Engineer: The site on this gammaproteobacterial VOC family protein mixes greasy side chains with polar strand edges and charged loops. How does a helical minibinder cover the first while satisfying the rest?

Target: MKAGIHYAFHHFGIPLQDGTPEGSFSEKAGMYTADNPGKFRVQWHRFTHDSPLHPLLKTVPHVAFKVNSLSAAIEGEEIILGPYEPIDGYRVAVINDAGVPIELIENDIVR

Starting binder: MARRRRDRELTEREFERVFREFERLMDRYGDRLDTDEGAEALLAFFRKYADEQAGLAAVIERYGRRHR

Predicted structure:
């Protein structure tokens, strides 16, 4: 956790190797995402065979946090995805923290 | 070494222990996951089980189903 940076839980990400792809599809990521929008948010990810994503993201569960500054949060970290802006005002990166993938989200939209 | 860490399976007994540990974590921090303390607790839990990642995923999936 970096000094001066605040972290708020956003979701758990669970990679699944079997079953029918469900949810929204990201063509660039080769990834389907199904949501559990309850209090304890879980996203289930399934991947196309040719998905270009880092192997950790396709095999290892991750935790995602909303942060007050993405550029500060990723400074000096091993970046395995992004930074990129999938939706206007919504910036994302994933870092590798000693084998634990951590997704970091900066969102300009007030709720 | 890192590959072997990720491949270790949990026994049924280990799974139930890790599941109860996750339940306690969420009981303690579940209403303040938007704080740095809650985030640090979640990250510490993920780091603790970095070698049992399939088991960790199964624990979280079961928890999500039971605590909607």
């Amino acid at each position: 956790m970096k000094a001066g940076i605040h972290y708020a839980f956003h979701h758990f990400g669970i990679p699944l190797q079997d079953g029918t792809p469900e949810g929204s599809f990201s063509e660039k990521a080769g990834m389907y995402t199904a949501d559990n929008p309850g209090k304890f948010r879980v996203q289930w990810h399934r991947f196309t065979h040719d998905s270009p994503l880092h192997p950790l993201l396709k095999t290892v569960p991750h935790v995602a946090f909303k942060v007050n500054s993405l550029s500060a949060a990723i400074e000096g970290e091993e970046i395995i995805l992004g930074p990129y802006e999938p939706i206007d005002g919504y910036r994302v990166a994933v870092i590798n923290d000693a084998g634990v993938p951590i997704e970091l989200i900066e969102n300009d939209i007030v709720r | 070494m890192a590959r072997r860490r990720r491949d270790r399976e949990l026994t049924e007994r280990e799974f139930e222990r890790v599941f109860r540990e996750f339940e306690r974590l969420m009981d303690r921090y579940g209403d303040r996951l938007d704080t740095d303390e809650g985030a640090e607790a979640l990250l510490a839990f993920f780091r603790k089980y970095a070698d049992e990642q399939a088991g960790l995923a199964a624990v979280i999936e079961r928890y999500g189903r039971r605590h909607r």

Analyst: Each round tests substitutions on the reference, the best design so far, and only an improvement is carried forward. All structures and binding changes here are computed, with nothing measured in the lab.

Engineer: Is K48R/E52M/Q53D predicted to bind more strongly or more weakly than the starting reference?

Analyst: Far more weakly, with no reliable pose. Binder Lys48 and Glu52 have no lasting target contacts, whereas Gln53 in helix 3 rests on target Val60 and Pro61 and hydrogen-bonds to the Gly99 backbone. A shorter, charged aspartate may suit that spot poorly, though the three effects cannot be separated.

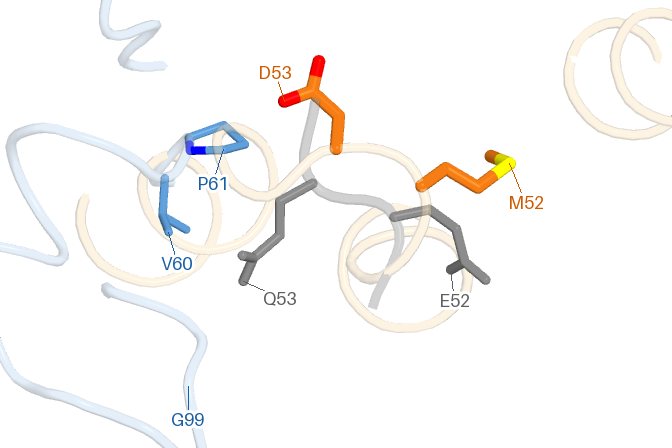
Q53D and E52M are overlaid on the earlier pose near target Val60, Pro61 and Gly99, with old side chains gray, new ones orange and target residues blue. The close-ups each come from a single predicted structure, whose polar contacts are dashed; a bond that most other predictions lack is treated as absent in the text.

Engineer: Would L43A be a stronger or weaker candidate?

Analyst: Much weaker, the prediction suggests. Binder Leu43 in helix 2 lies against target Ile102, and with alanine no convincing complex forms. A methyl group probably leaves that hydrophobic patch uncovered.

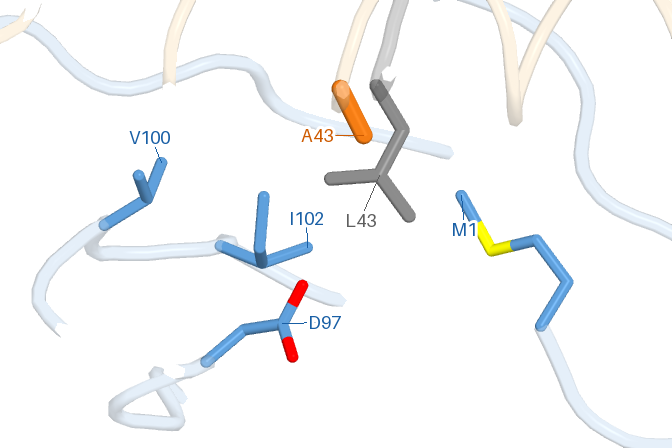
L43A is shown with target Met1, Val100 and Ile102.

Engineer: Pick the word for A39S: stronger or weaker?

Analyst: Weaker in the model, by a wide margin. Binder Ala39 in helix 2 nestles against target Met1, Tyr7 and Phe65. Serine gains a hydrogen bond to the Tyr7 backbone, but binder Asp36 loses its own, and serine no longer touches Met1. The hydroxyl may be competing with an existing partner.

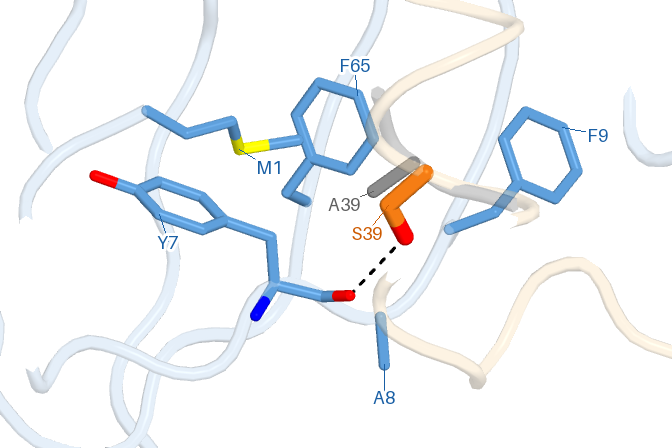
A39S is shown with target Met1, Tyr7 and Phe65.

Engineer: How does L33F/F46Y/Q53A compare with the reference?

Analyst: Predicted binding is far weaker. Binder Leu33, in a loop, pairs its backbone with target Phe9; phenylalanine loses that bond and the contact with target Phe40. Tyr46 keeps the same neighbours, while Ala53 retains only target Val60. Binder Asp36 also releases target His6, so the damage is spread out and has no single proven cause.

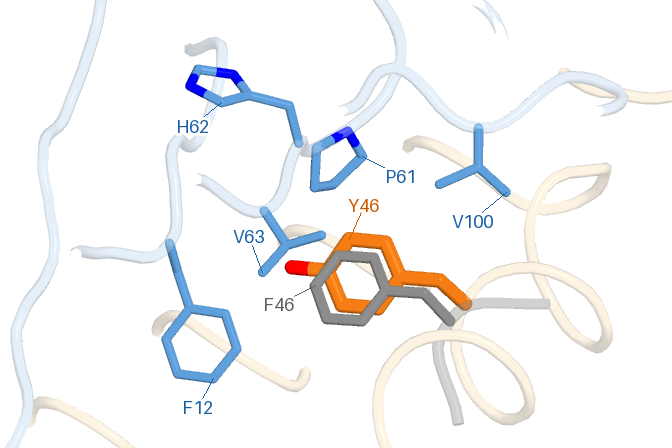
F46Y is shown with target Phe12, Pro61, His62, Val63 and Val100.

Engineer: Would F22Y make a stronger or weaker candidate?

Analyst: Weaker, going by the model. Either ring at this helix 1 position touches target Phe12, but with tyrosine, binder Met26 loses its contact there. The hydroxyl may disturb that nonpolar cluster.

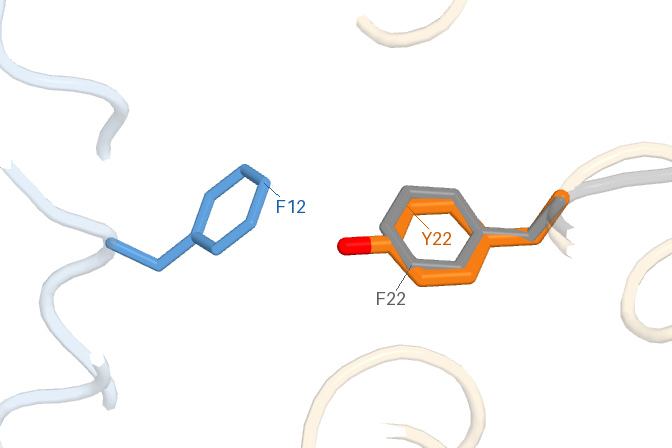
F22Y is shown beside target Phe12.

Engineer: And D36E, stronger or weaker?

Analyst: Predicted to be far weaker. Binder Asp36 in helix 2 touches target Met1 and hydrogen-bonds to His6 and the Tyr7 backbone. Glutamate keeps the charge yet yields no dependable pose, suggesting that those bonds need aspartate's shorter reach.

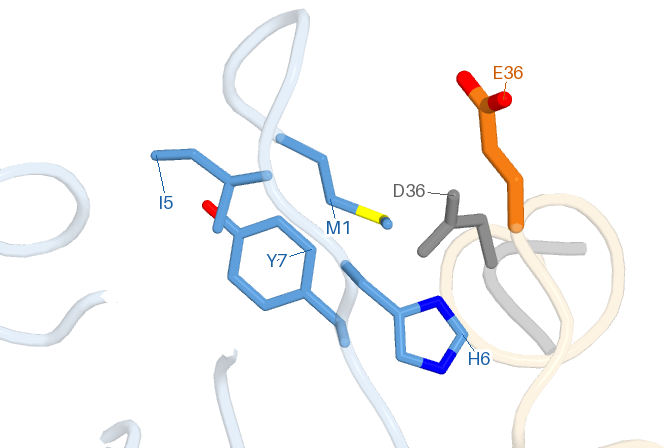
D36E is shown with target Met1, His6 and Tyr7.

Engineer: Is R47L/I60V/Y63F a stronger or weaker binder than the reference?

Analyst: Much weaker as modelled, and its placement is uncertain. Binder Arg47 in helix 2 forms a salt bridge with target Asp97, which leucine cannot make. In helix 3, Ile60 covers target Phe12 and Ile14, and Tyr63 meets target Phe40. Both are trimmed, so the charge need not be the whole explanation.

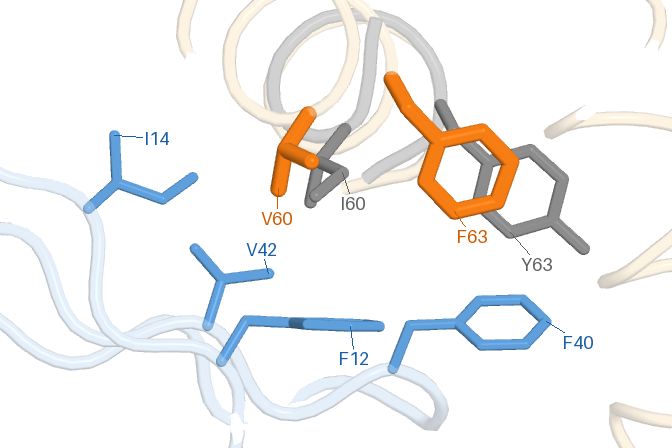
I60V and Y63F are shown with target Phe12, Ile14 and Phe40.

Engineer: What sort of candidate would G30N/I60W/Y63L be?

Analyst: A far weaker one, by prediction. Binder Gly30 only grazes the target, and asparagine finds no steady partner. Trp60 adds target Pro61, and Leu63 keeps target Phe40. Elsewhere, binder Asp31 loses its salt bridge to target Lys39, and binder Leu42 leaves target Phe65. The bulky tryptophan might shift the helices, but it is not tested alone.

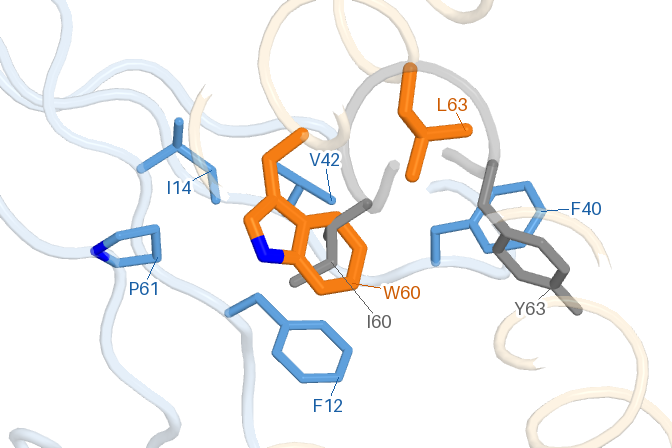
I60W and Y63L are shown with target Phe12, Ile14, Phe40 and Pro61.

Engineer: Stronger or weaker for F46L?

Analyst: Far weaker, the model says. Binder Phe46 in helix 2 spans target Phe12, Pro61, His62, Val63 and Val100. Leucine gives no trustworthy pose, perhaps because it is too short to fill that space.

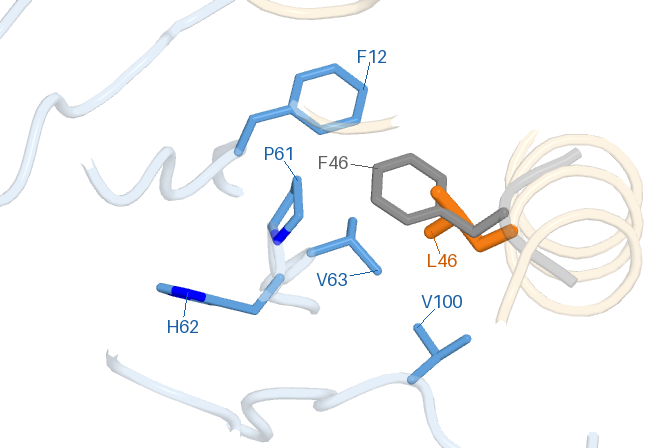
F46L is shown with target Phe12, Pro61, His62, Val63 and Val100.

Engineer: Does D36P bind more or less strongly than the reference?

Analyst: Much less strongly in the prediction, with no settled pose. Proline's side chain cannot replace aspartate's hydrogen bonds to target His6 and Tyr7, and it constrains the binder's backbone.

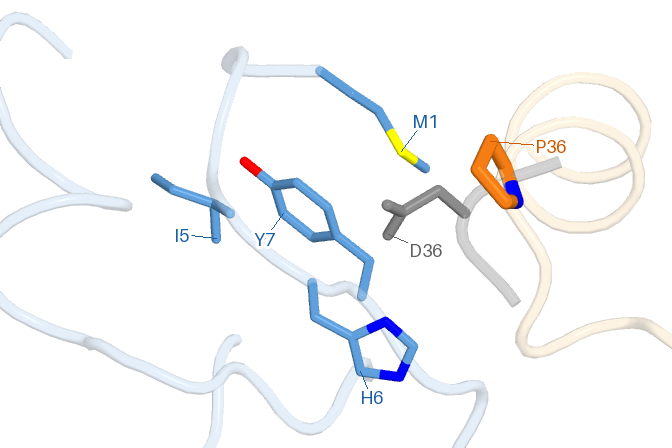
D36P is shown with target Met1, His6 and Tyr7.

Engineer: Would L33F/F46M/I60L be a stronger or weaker candidate?

Analyst: Weaker, as computed. Binder Phe33 reaches target Phe12 but again lacks the backbone bond to Phe9. Met46 keeps target Pro61, Val63 and Val100 while losing Phe12 and His62, and Leu60 trades Phe12 for Pro61. Both L33F variants also lose the bond from binder Asp36 to target His6, which casts suspicion on that substitution without isolating it.

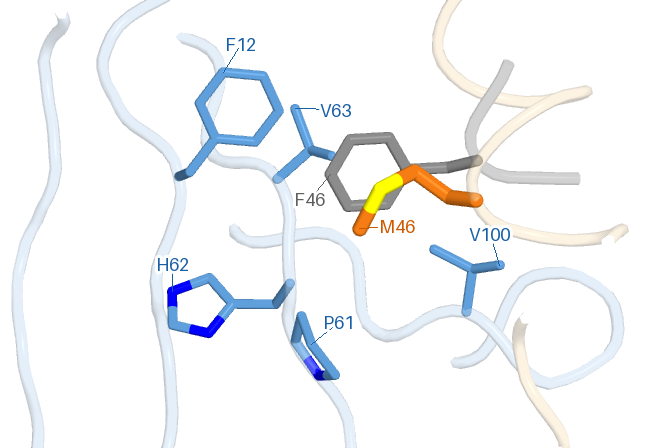
F46M is shown with target Phe12, Pro61, Val63 and Val100.

Engineer: Which word fits D36I, stronger or weaker?

Analyst: Weaker, and greatly so in the model, which cannot place it confidently. Isoleucine offers only hydrocarbon to target His6 and the Tyr7 backbone. With glutamate and proline also faring badly, the position appears to need both polarity and the right length.

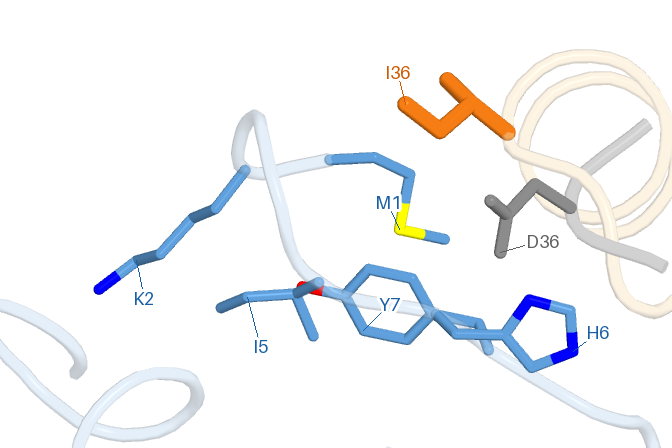
D36I is shown with target Met1, His6 and Tyr7.

Engineer: Is L42I a stronger or weaker binder than the reference?

Analyst: Stronger, by prediction, so it becomes the reference. Binder Leu42 in helix 2 touches target Phe9, Phe12 and Phe65. Isoleucine keeps the first two and exchanges Phe65 for Val63. With size and greasiness unchanged, the gain probably comes from shape.

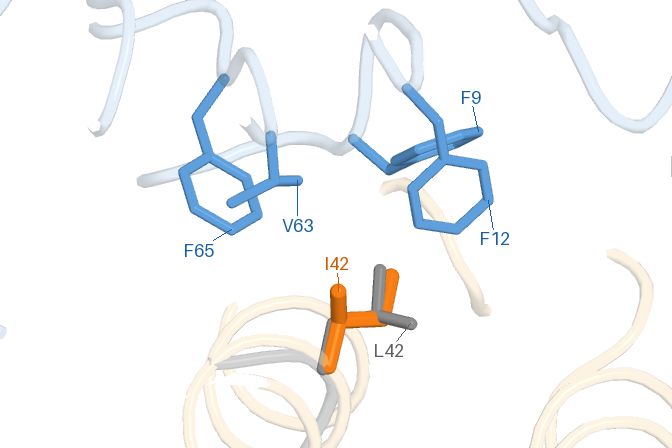
L42I is shown with target Phe9, Phe12, Val63 and Phe65.

Engineer: Would I42M/F46R/Y63M be a stronger or weaker candidate?

Analyst: Stronger, the model suggests, and all three substitutions carry forward. Binder Met42 keeps target Phe9 and Phe12 but drops Val63, and Met63 stays on target Phe40. Arg46 gives up target Phe12 and His62, lies along Pro61, Val63 and Val100, and hydrogen-bonds to the Pro61 backbone. Its long stem plausibly provides packing while its tip satisfies a carbonyl. Binder Asp27 also gains a salt bridge to target Lys39. The credit belongs to the set.

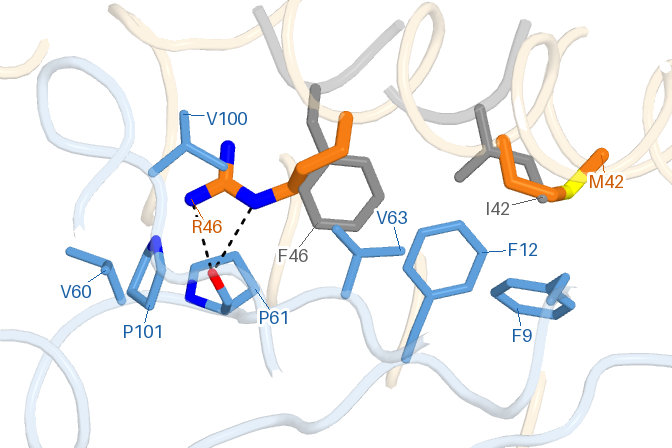
F46R and I42M are shown with target Phe9, Phe12, Pro61, Val63 and Val100.

Engineer: For L43V, stronger or weaker?

Analyst: Far weaker in predicted binding. Binder Leu43 now reaches target Met1, Phe65 and Ile102, while valine keeps only Phe65, and binder Asp36 loses its bond to target His6. As with alanine, the side chain seems too short.

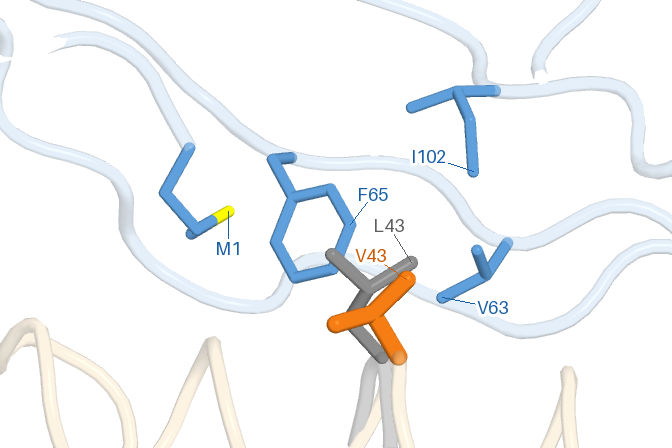
L43V is shown with target Met1, Phe65 and Ile102.

Engineer: How does M26L bind relative to the reference?

Analyst: More weakly, as modelled. Binder Met26 in helix 1 lies against target Lys39 and Phe40. Leucine holds only Phe40, and binder His67 slips off that ring. Methionine's longer, flexible chain may follow this target loop better.

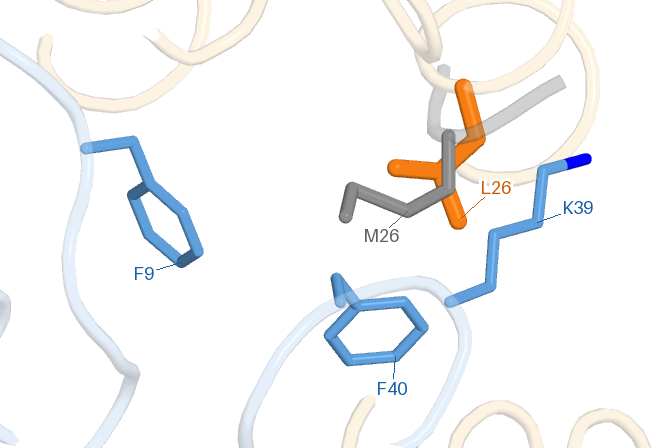
M26L is shown with target Lys39 and Phe40.

Engineer: Would F22W/L33R/M42R be a stronger or weaker candidate?

Analyst: Far weaker by prediction, with no credible pose. In the reference, binder Phe22 touches target Phe12 and Phe40, Leu33 meets target Phe9 and Arg41, and Met42 covers target Phe9 and Phe12. Tryptophan adds bulk, and the arginines bring charge to aromatic surfaces and near target Arg41. Any of these could be responsible.

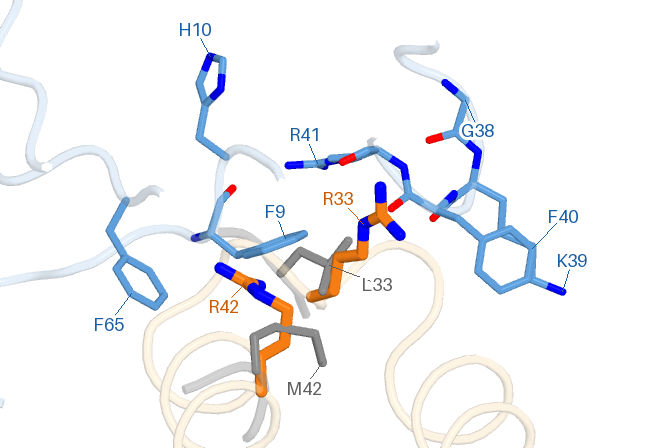
L33R and M42R are overlaid on the earlier pose near target Phe9, Phe40, Arg41 and Phe65.

Engineer: Which design comes out best overall?

Analyst: The one carrying L42M/F46R/Y63M relative to the start. Its modelled interface is confident, and its predicted binding is far better.

Final binder: MARRRRDRELTEREFERVFREFERLMDRYGDRLDTDEGAEAMLAFRRKYADEQAGLAAVIERMGRRHR

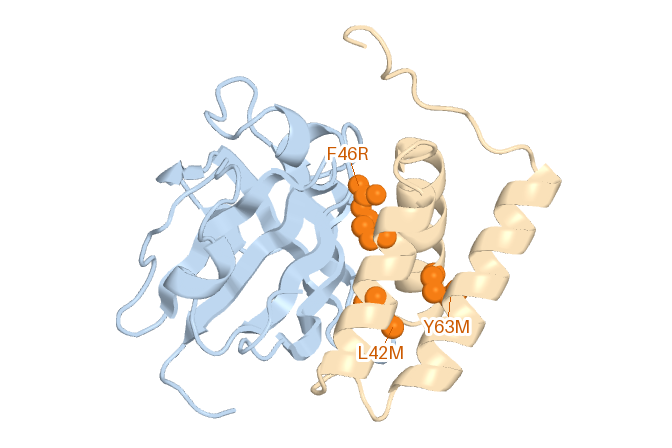
The whole final complex shows the target in pale blue, the binder in pale orange and side chains changed from the start as orange spheres.

Engineer: So what does this target want from a binder?

Analyst: The predictions favor an interface built around helix 2. That means aspartate at binder position 36 for target His6 and Tyr7, a small nonpolar alanine at 39, and leucine at 43 to reach target Ile102. Position 42 suits isoleucine or methionine against target Phe9 and Phe12. Position 46 takes phenylalanine or, alongside Met42 and Met63, an arginine that bonds to the target's Pro61 backbone.

Around that core, they favor binder Phe22 and Met26 by target Phe40. Binder Leu33, Arg47, Gln53 and Ile60 also look worth keeping, though they are only changed in combinations. Avoid shortening 43, putting leucine at 26 or 46, adding hydroxyls at 22 or 39, or replacing Asp36, even with another acid.